Designing a minibinder against a DUF4443 domain-containing protein

The target is a DUF4443 domain-containing protein, possibly just one domain of it, with this sequence: MVGNKSNYKKEDIIRTFLCMEEKPISRVELVKKLSLGEGTVRSILDILKRKKLLDSSKQGHKLSAQGSKKKKELMRKFIGPKKLKLKEYKELKSCALLIKDGGNVKVNLDLRDEAIRAGAYSAILLKFEDDLKIPFLGLDYKKENPEDYNTIIKSFEFSTGNLLIISFAKESKVCENASLAVLEKIKRIVL

Its binding site spans strands, loops and helices, and mixes hydrophobic side chains with charged ones. The starting minibinder has 63 residues: MENLPPEERLRLGLKLVREAVLTMDSPGEAGRFLLGLIQSPFFTEDEAKQIVAVYRKARAEKE

Predicted starting complex, target first:
């Protein structure tokens, strides 16, 4: 089956790029990891190759020198998305994305609504000052949800000004897309 | 809850969060119930603040 542009979102391009490593990865493995159709993955890989971010070989696709530089640049801005196993919405999948320079971001339910527009059931946004807080409600996340707090604090290294996005959906693909959609609303990501 | 008028949804949310604090076995369980409720698509920011206020009052009473 051959995919087209209507079968993927901008966030699918970003998360496909983030899966790329120094070692080659096959299209078959990417289809499985990304939960995208083979034609869709092929179209995305063509985009990334035209941007000179990938090198192709008989063993698959890997980061080019330019691709490695771009990935390091992005990782200074954000970490993730990472899959988490949380007690919150335990019947759903969850993933988290850490924005490193998020201190001046106005956090409200409008950003949660962006995740919902991208297909998530909901999202939780937390700012790190001296600890993780829900900014508009004044709640201390550690106090209110210590079990998930412990899972989250083990998954990321936090510094003052970080903004954490946790998205919830039935499928991990949707969680990843929703978290990246919120990131894109806050920061423009150019590959 | 999605079938209720906004005023009825808020009233139910306030009742449910109080019941969660008073009946659930652990503070973490009640906290997750609160967080799930206020992060759902049913409530505005102002409504979420009211639900949090009831939650805090119930926590103070239980303690």
């Amino acid at each position: 089956m051959v995919g087209n542009k209507s079968n993927y979102k901008k966030e699918d391009i970003i998360r496909t790029f983030l899966c790329m490593e120094e070692k080659p990865i096959s299209r078959v493995e990417l289809v499985k990891k990304l939960s995208l159709g083979e034609g869709t993955v092929r179209s995305i890989l063509d985009i990334l190759k035209r941007k000179k971010l990938l090198d192709s070989s008989k063993q698959g696709h890997k980061l080019s020198a330019q691709g490695s530089k771009k990935k390091k640049e992005l990782m200074r801005k954000f970490i993730g998305p990472k899959k988490l196993k949380l007690k919150e919405y335990k019947e759903l999948k969850s993933c988290a994305l850490l924005i490193k320079d998020g201190g001046n971001v106005k956090v409200n339910l409008d950003l949660r609504d962006e995740a919902i527009r991208a297909g998530a059931y909901s999202a939780i946004l937390l700012k790190f000052e001296d600890d993780l807080k829900i900014p508009f409600l004044g709640l201390d996340y550690k106090k209110e949800n210590p079990e998930d707090y412990n899972t989250i604090i083990k998954s990321f290294e936090f510094s003052t000004g970080n903004l954490l996005i946790i998205s919830f959906a039935k499928e991990s693909k949707v969680c990843e897309n929703a978290s990246l959609a919120v990131l894109e609303k806050i920061k423009r990501i150019v590959l | 809850m999605e079938n209720l008028p906004p005023e009825e949804r808020l009233r139910l949310g306030l009742k449910l969060v109080r019941e969660a604090v008073l009946t659930m076995d652990s503070p973490g369980e009640a906290g997750r119930f609160l967080l799930g409720l206020i992060q759902s698509p049913f409530f505005t920011e102002d409504e979420a603040k009211q639900i949090v206020a009831v939650y805090r009052k119930a926590r103070a009473e239980k303690e």

The binder meets the site with its second helix, its third helix and the loop between them. All structures and binding effects here are computed rather than measured, and may be mistaken.

The first design makes the change p.Leu35Ile in helix 2, where the leucine rests against target Ile134 and Tyr141. Predicted affinity goes up sharply. The isoleucine keeps both partners and also reaches target Ile124, while binder Leu34 meets target Leu139 and binder Arg32 and Ser40 gain backbone hydrogen bonds to target Glu144 and Tyr89. In this setting, a side chain that branches nearer the backbone may seat the helix better. This becomes the working design.

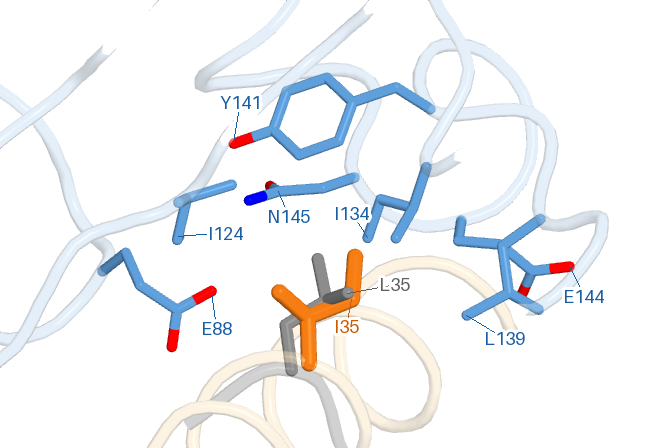
The p.Leu35Ile change near target Ile124, Ile134 and Tyr141, with the old side chain gray, the new one orange and target residues blue. Throughout, dashed lines are the polar contacts of just the one model drawn; the description keeps to bonds found in a majority of the models.

The change p.Pro5Asn replaces a loop proline that has no lasting contact with the target. The binder's modelled hold is essentially unchanged. The asparagine also stays clear of the interface, which probably explains the indifference, and Pro5 is retained.

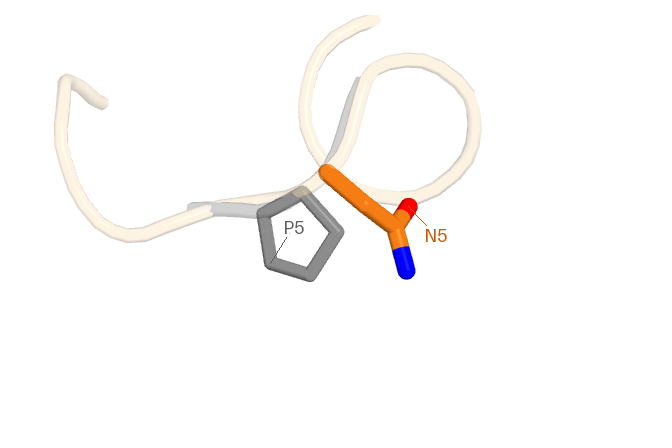
The p.Pro5Asn change, with no target residue near enough to draw.

The next design pairs p.Ser40His with p.Pro41Ala in the loop after helix 2. Ser40 makes backbone hydrogen bonds with target Tyr89 and Arg112, and Pro41 leans on target Tyr121. Against the working design, the pair ranks far lower for predicted binding. His40 only grazes Arg112 and Tyr121, Ala41 has no stable partner, and binder Phe43 loses its backbone bond to Arg112. The loop may lose its fitted shape, though either change could be responsible.

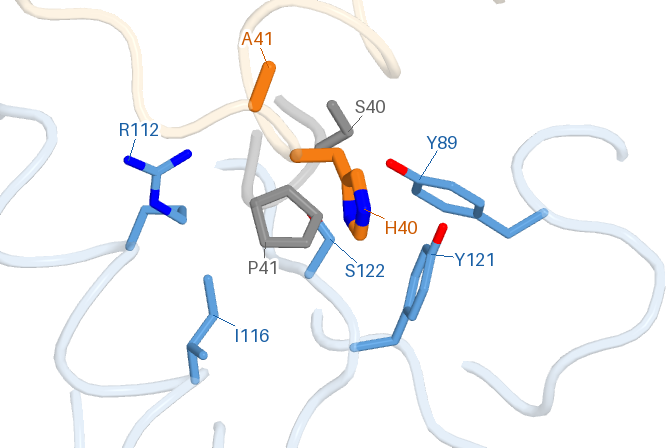
The p.Ser40His and p.Pro41Ala changes beside target Tyr89, Arg112 and Tyr121.

Another design combines p.Ile38Leu and p.Phe43Val. Ile38, in helix 2, lies against target Leu137, and Phe43, in the loop, has a backbone hydrogen bond with target Arg112. Predicted affinity falls steeply. Leu38 still meets Leu137, but Val43 loses the bond and merely brushes target Leu109, and binder Ser40 lets go of target Tyr89. The phenylalanine ring may support the loop, but its effect is not isolated here.

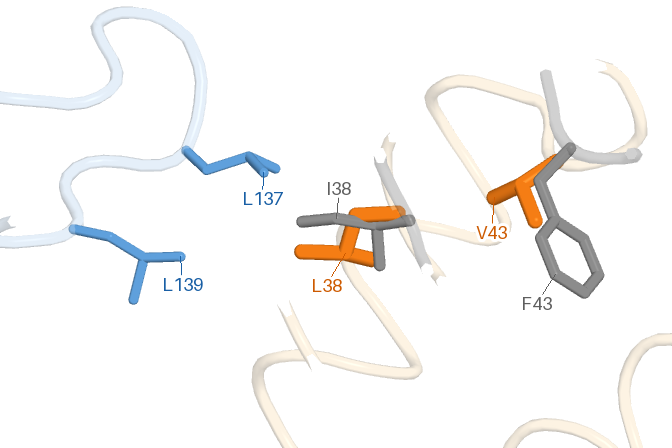
The p.Ile38Leu and p.Phe43Val changes, with target Leu137 and Leu139.

The changes p.Arg32Glu and p.Gln39Val both fall in helix 2. Arg32 lies along target Lys87, Glu88 and Asn145, hydrogen bonds to Asn145 and forms a salt bridge with Glu147. Gln39 touches target Ile124 and has backbone bonds with Arg112 and Ser122. The binder's expected hold is far weaker. The variant cannot be placed reliably on the target, so its contacts are unknown. A glutamate facing Glu147 would plausibly turn attraction into repulsion, and valine, a poor helix former, may add to the cost.

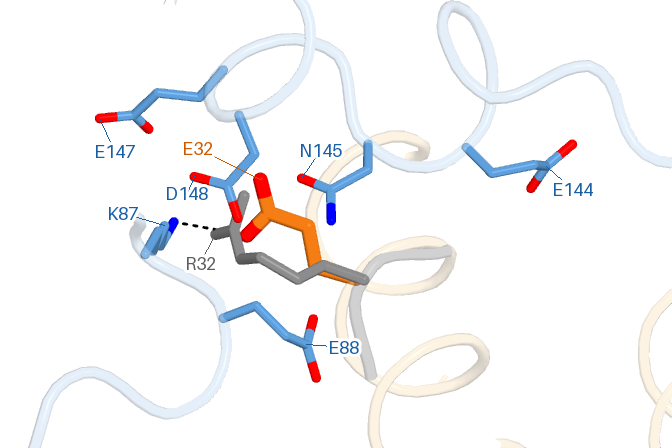
The p.Arg32Glu change among target Lys87, Glu88, Asn145 and Glu147.

With p.Ile35Phe and p.Pro41Leu, the residues replaced are the isoleucine nestled among target Ile124, Ile134 and Tyr141 and the proline on target Tyr121. This variant ranks far below the working design for computed binding. No dependable bound arrangement emerges. The ring may be too large for the space at position 35, the loop may need proline's stiffness, or both.

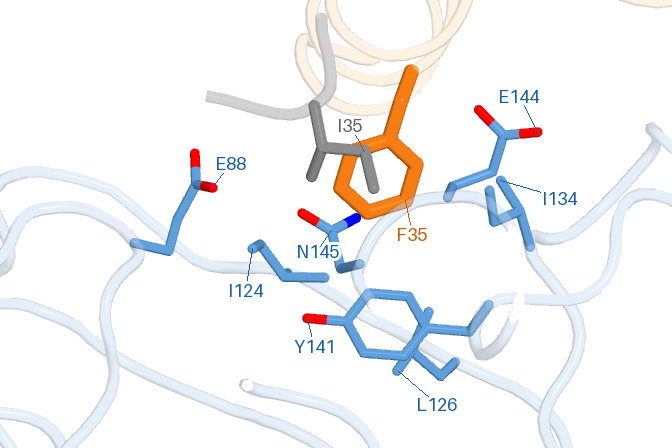
The p.Ile35Phe change near target Ile124, Ile134 and Tyr141.

The next design joins p.Pro41Ala to p.Val52Tyr. Pro41 touches target Tyr121, and Val52, in helix 3, sits against target Leu137 and Leu139. Predicted affinity drops a long way. Tyr52 keeps both leucines as partners, Ala41 only skims target Arg112, and binder Leu34 loses Leu139. The bulky tyrosine may wedge the surfaces apart, although the missing proline could matter as much.

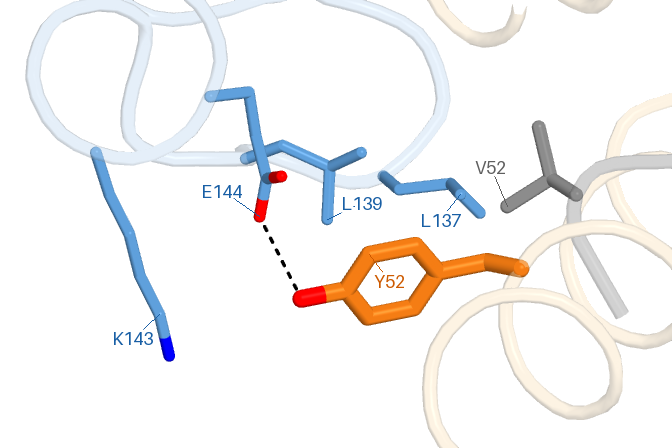
The p.Val52Tyr change beside target Leu137 and Leu139.

Here p.Ile38Leu comes with p.Glu45Asp. Ile38 contacts target Leu137, while Glu45, in helix 3, lies against target Leu109 and Phe136. The binder's modelled hold is weaker. Leu38 retains Leu137, but Asp45 makes no lasting contact, and the backbone bond between binder Gly36 and target Glu88 disappears. Aspartate is a carbon shorter than glutamate and may fall short of the target, though the leucine could share the blame.

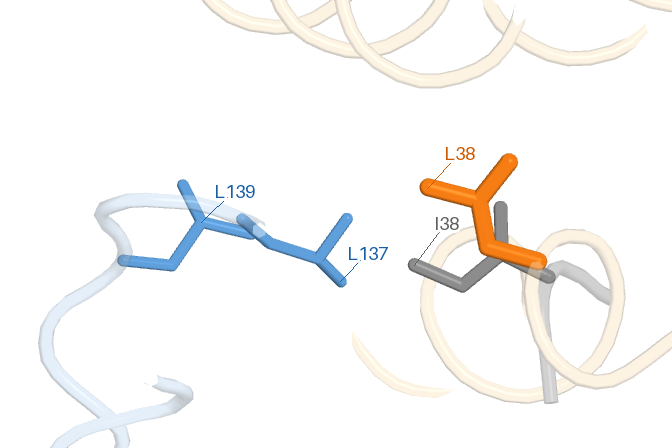
The p.Ile38Leu change beside target Leu137 and Leu139.

The change p.Gly28Leu adds a side chain early in helix 2, where glycine lightly touches target Glu144 and Pro146. Compared with the working design, it ranks much lower for predicted binding. The leucine settles against Pro146, but hydrogen bonds are lost from binder Arg32 to target Asn145 and from binder Arg56 to the backbone of target Leu137. The added bulk probably shifts the binder, so a new contact comes at the expense of existing ones.

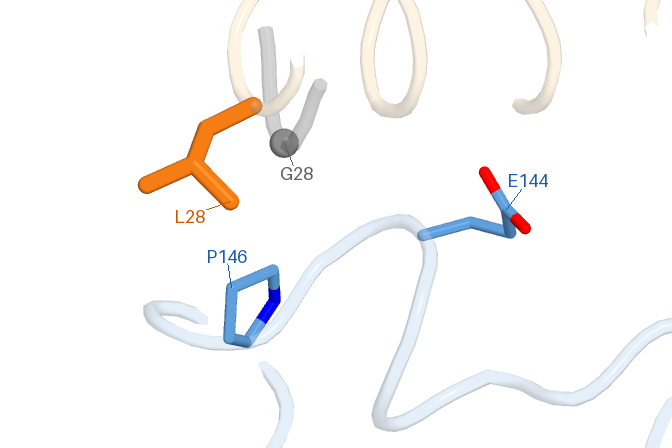
The p.Gly28Leu change next to target Glu144 and Pro146.

In helix 2, p.Leu34His replaces a leucine that rests on target Leu139. Predicted affinity goes down sharply. The binder has no trustworthy placement, so contacts offer no explanation. A flat, polar ring is probably a poor substitute in a contact between leucines.

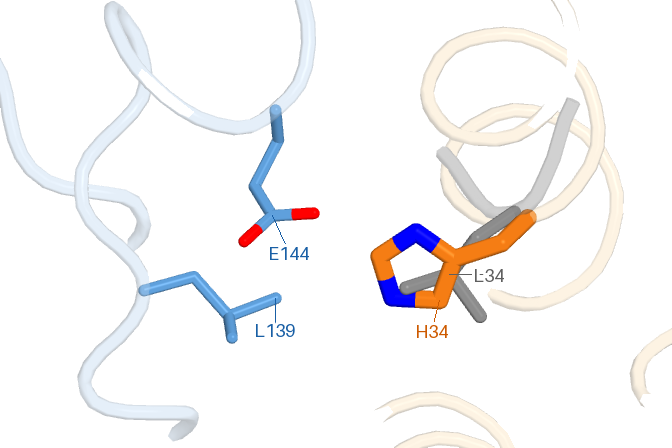
The p.Leu34His change near target Leu139 and Glu144.

The change p.Ser40Gln alters the loop serine that has backbone bonds with target Tyr89 and Arg112. The binder's predicted hold stays about the same. Gln40 keeps the Arg112 bond, hydrogen bonds to target Tyr89 and Tyr121 and lies against the latter, while binder Pro41 moves from Tyr121 to target Ile116. Binder Arg32 and Phe43 lose their backbone bonds, so gains and losses may cancel. The working design keeps Ser40.

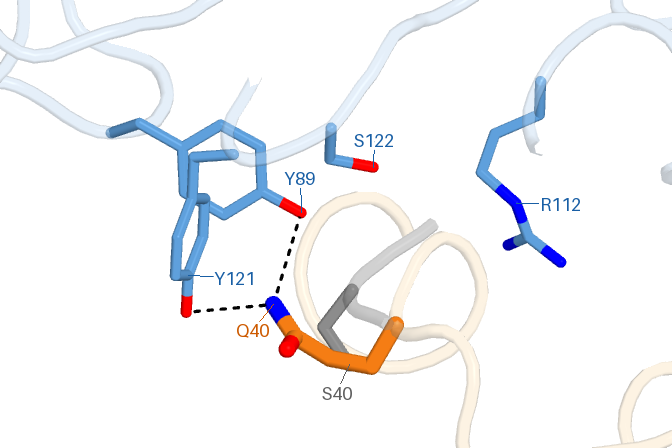
The p.Ser40Gln change among target Tyr89, Arg112, Tyr121 and Ser122.

With p.Ile38Asp, the residue replaced is the helix 2 isoleucine on target Leu137. The variant ranks far beneath the working design for computed binding. Its position on the target is uncertain. The likely reason is that a carboxylate would have to shed water against a hydrophobic surface with no opposite charge to compensate.

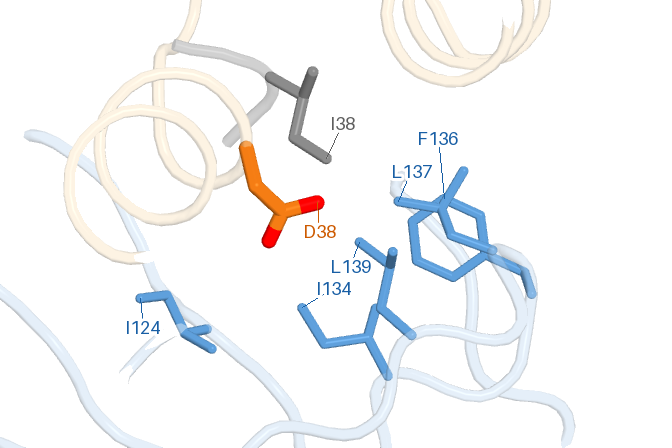
The p.Ile38Asp variant laid onto the earlier design's pose, near target Phe136, Leu137 and Leu139.

The change p.Pro41Val alone replaces the loop proline on target Tyr121. Predicted affinity goes down. Valine makes only glancing contact with target Arg112 and Ile116, and the backbone bonds from binder Gly36 to target Glu88 and binder Ser40 to target Tyr89 are lost. Proline's restricted backbone may shape this turn, which would also fit the designs carrying alanine or leucine here.

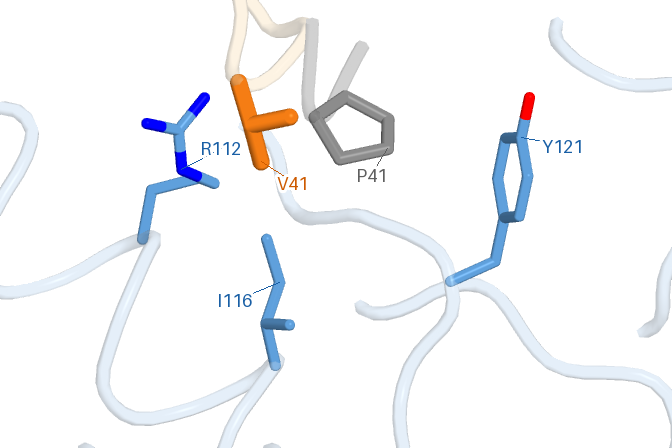
The p.Pro41Val change near target Arg112, Ile116 and Tyr121.

The next design has p.Leu34Phe and p.Phe43Leu. Leu34 touches target Leu139, and Phe43 has its backbone bond with target Arg112. The binder's expected hold is much weaker. Phe34 still meets Leu139, and binder Gln39 gains a bond to the backbone of target Leu125, but Leu43 has no steady partner and binder Ile38 leaves target Leu137. A ring at position 34 may crowd its neighbours, or the loop may miss the ring at 43; the pair cannot distinguish these.

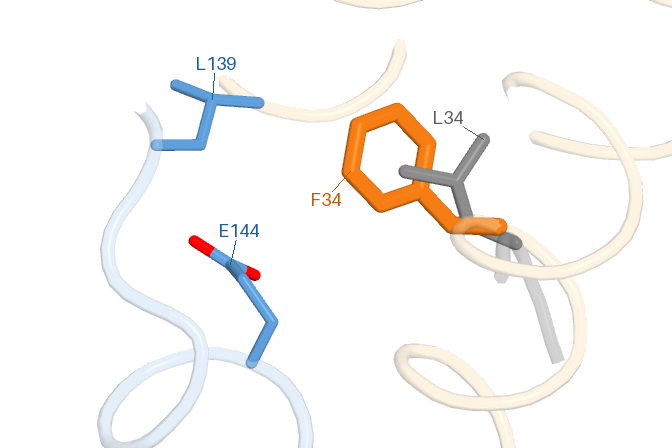
The p.Leu34Phe change near target Leu139 and Glu144.

The changes p.Pro27Arg and p.Ile38Val both lie in helix 2, where Pro27 just brushes target Glu144 and Ile38 rests on target Leu137. Against the working design, the variant ranks higher for predicted binding. Arg27 forms a salt bridge with Glu144 and lies along target Lys143, while Val38 keeps Leu137 and binder Phe43 loses its backbone bond. The new charge pair is a plausible source of the gain, but neither change is tested alone. Both enter the working design.

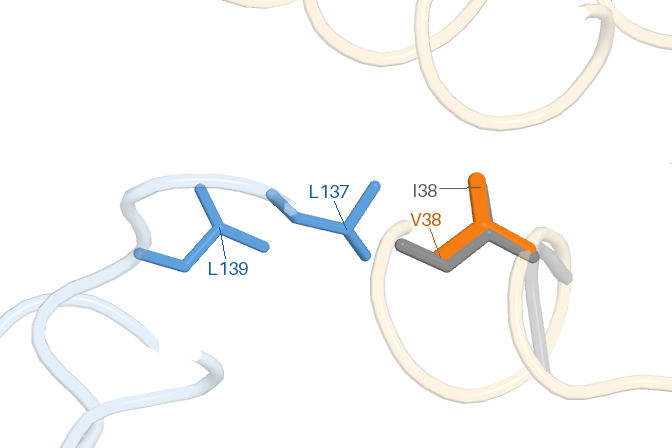
The p.Ile38Val change beside target Leu137 and Leu139.

The change p.Gln39Phe replaces the glutamine that touches target Ile124 and has backbone bonds with target Arg112 and Ser122. Predicted affinity goes up. Phenylalanine keeps those bonds and fits among target Leu109, Ile124, Leu125, Ile134 and Phe136. Binder Phe43 regains its bond to Arg112, and binder Glu45 bonds to the backbone of Leu109. The ring appears to fill a hydrophobic pocket that the polar amide leaves underused, and it is carried forward.

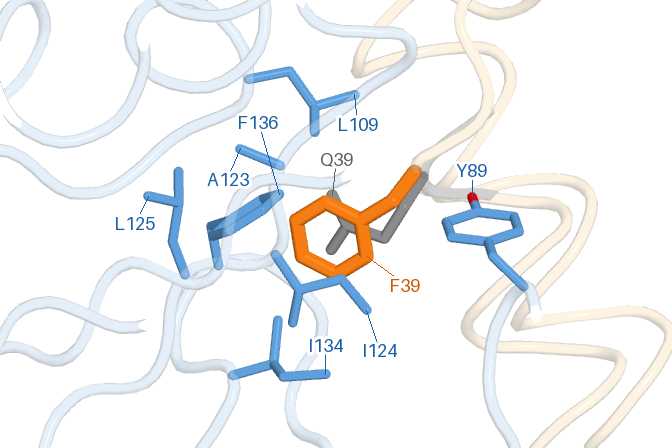
The p.Gln39Phe change among target Leu109, Ile124, Leu125, Ile134 and Phe136.

Another design combines p.Phe39Tyr, in that pocket, with p.Ala48Val in helix 3, where alanine grazes target Leu109 and Leu137. The binder's modelled hold is weaker. Tyr39 keeps the backbone bonds but loses target Leu125 and Phe136, Val48 now meets Phe136, and binder Glu45 comes close to the like charge of target Asp110. The hydroxyl may suit the pocket poorly, or the valine may crowd its edge.

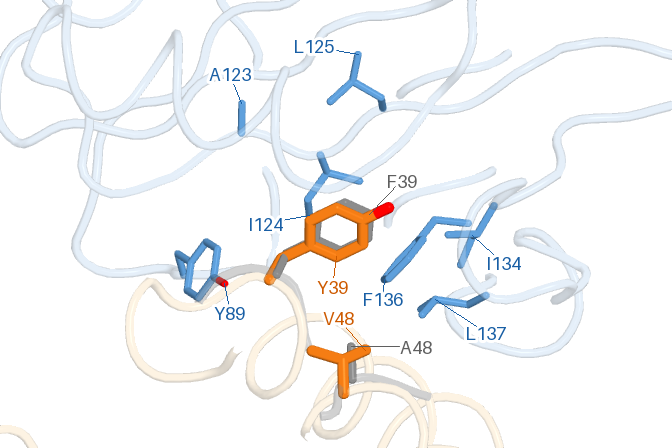
The p.Phe39Tyr and p.Ala48Val changes, with target Ile124, Leu125, Phe136 and Leu137.

The change p.Ile35Leu restores the starting residue where isoleucine touches target Ile124, Ile134 and Tyr141. It ranks about level with the working design for predicted binding. Leu35 contacts target Tyr141 and Glu144, binder Arg27 gains a bond to the backbone of target Lys143, and binder Phe39 loses target Leu125. Isoleucine's large early advantage therefore seems to depend on context, perhaps because Phe39 now covers Ile124 and Ile134. Ile35 stays.

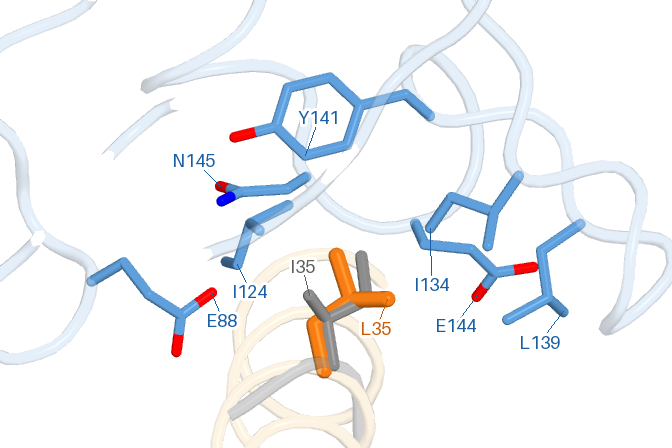
The p.Ile35Leu change near target Ile124, Ile134, Tyr141 and Glu144.

The best design overall carries p.Pro27Arg, p.Leu35Ile, p.Ile38Val and p.Gln39Phe. It ranks far above the start for predicted binding, with a confidently modelled interface. Its sequence is: MENLPPEERLRLGLKLVREAVLTMDSRGEAGRFLIGLVFSPFFTEDEAKQIVAVYRKARAEKE

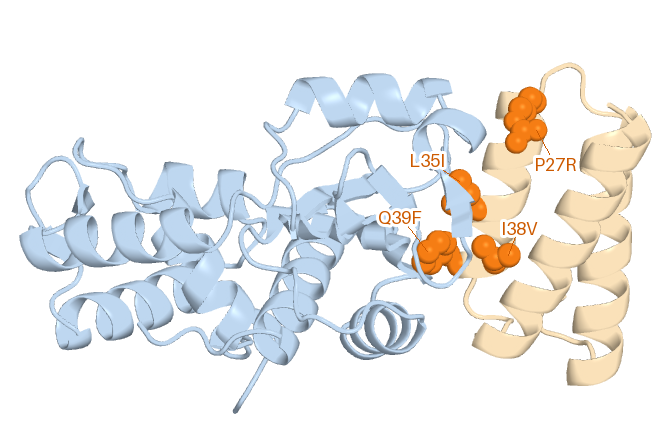
The whole final complex, with the target pale blue, the binder pale orange and side chains that differ from the start as orange spheres.

Against this target, the predictions favor a closely fitted hydrophobic face on binder helix 2. Phenylalanine at position 39 fills the pocket around target Ile124, Leu125 and Phe136, and with it in place either isoleucine or leucine serves at 35. Modest aliphatic side chains cover target Leu137 and Leu139: leucine at binder position 34, valine or isoleucine at 38 and valine at 52. At the rim, the favored designs have arginines at 27 and 32 facing target Glu144 and Glu147, and glutamate at 45 reaching target Leu109 and Phe136. They also keep Gly28, and a loop with Pro41, Phe43 and serine or glutamine at 40.

The predictions disfavor histidine at 34, aspartate at 38, bulk at 28 and loss of the proline at 41. Aromatic rings at 35 or 52, glutamate at 32, tyrosine at 39 and smaller residues at 43 or 45 also look best avoided, though that evidence comes only from paired changes.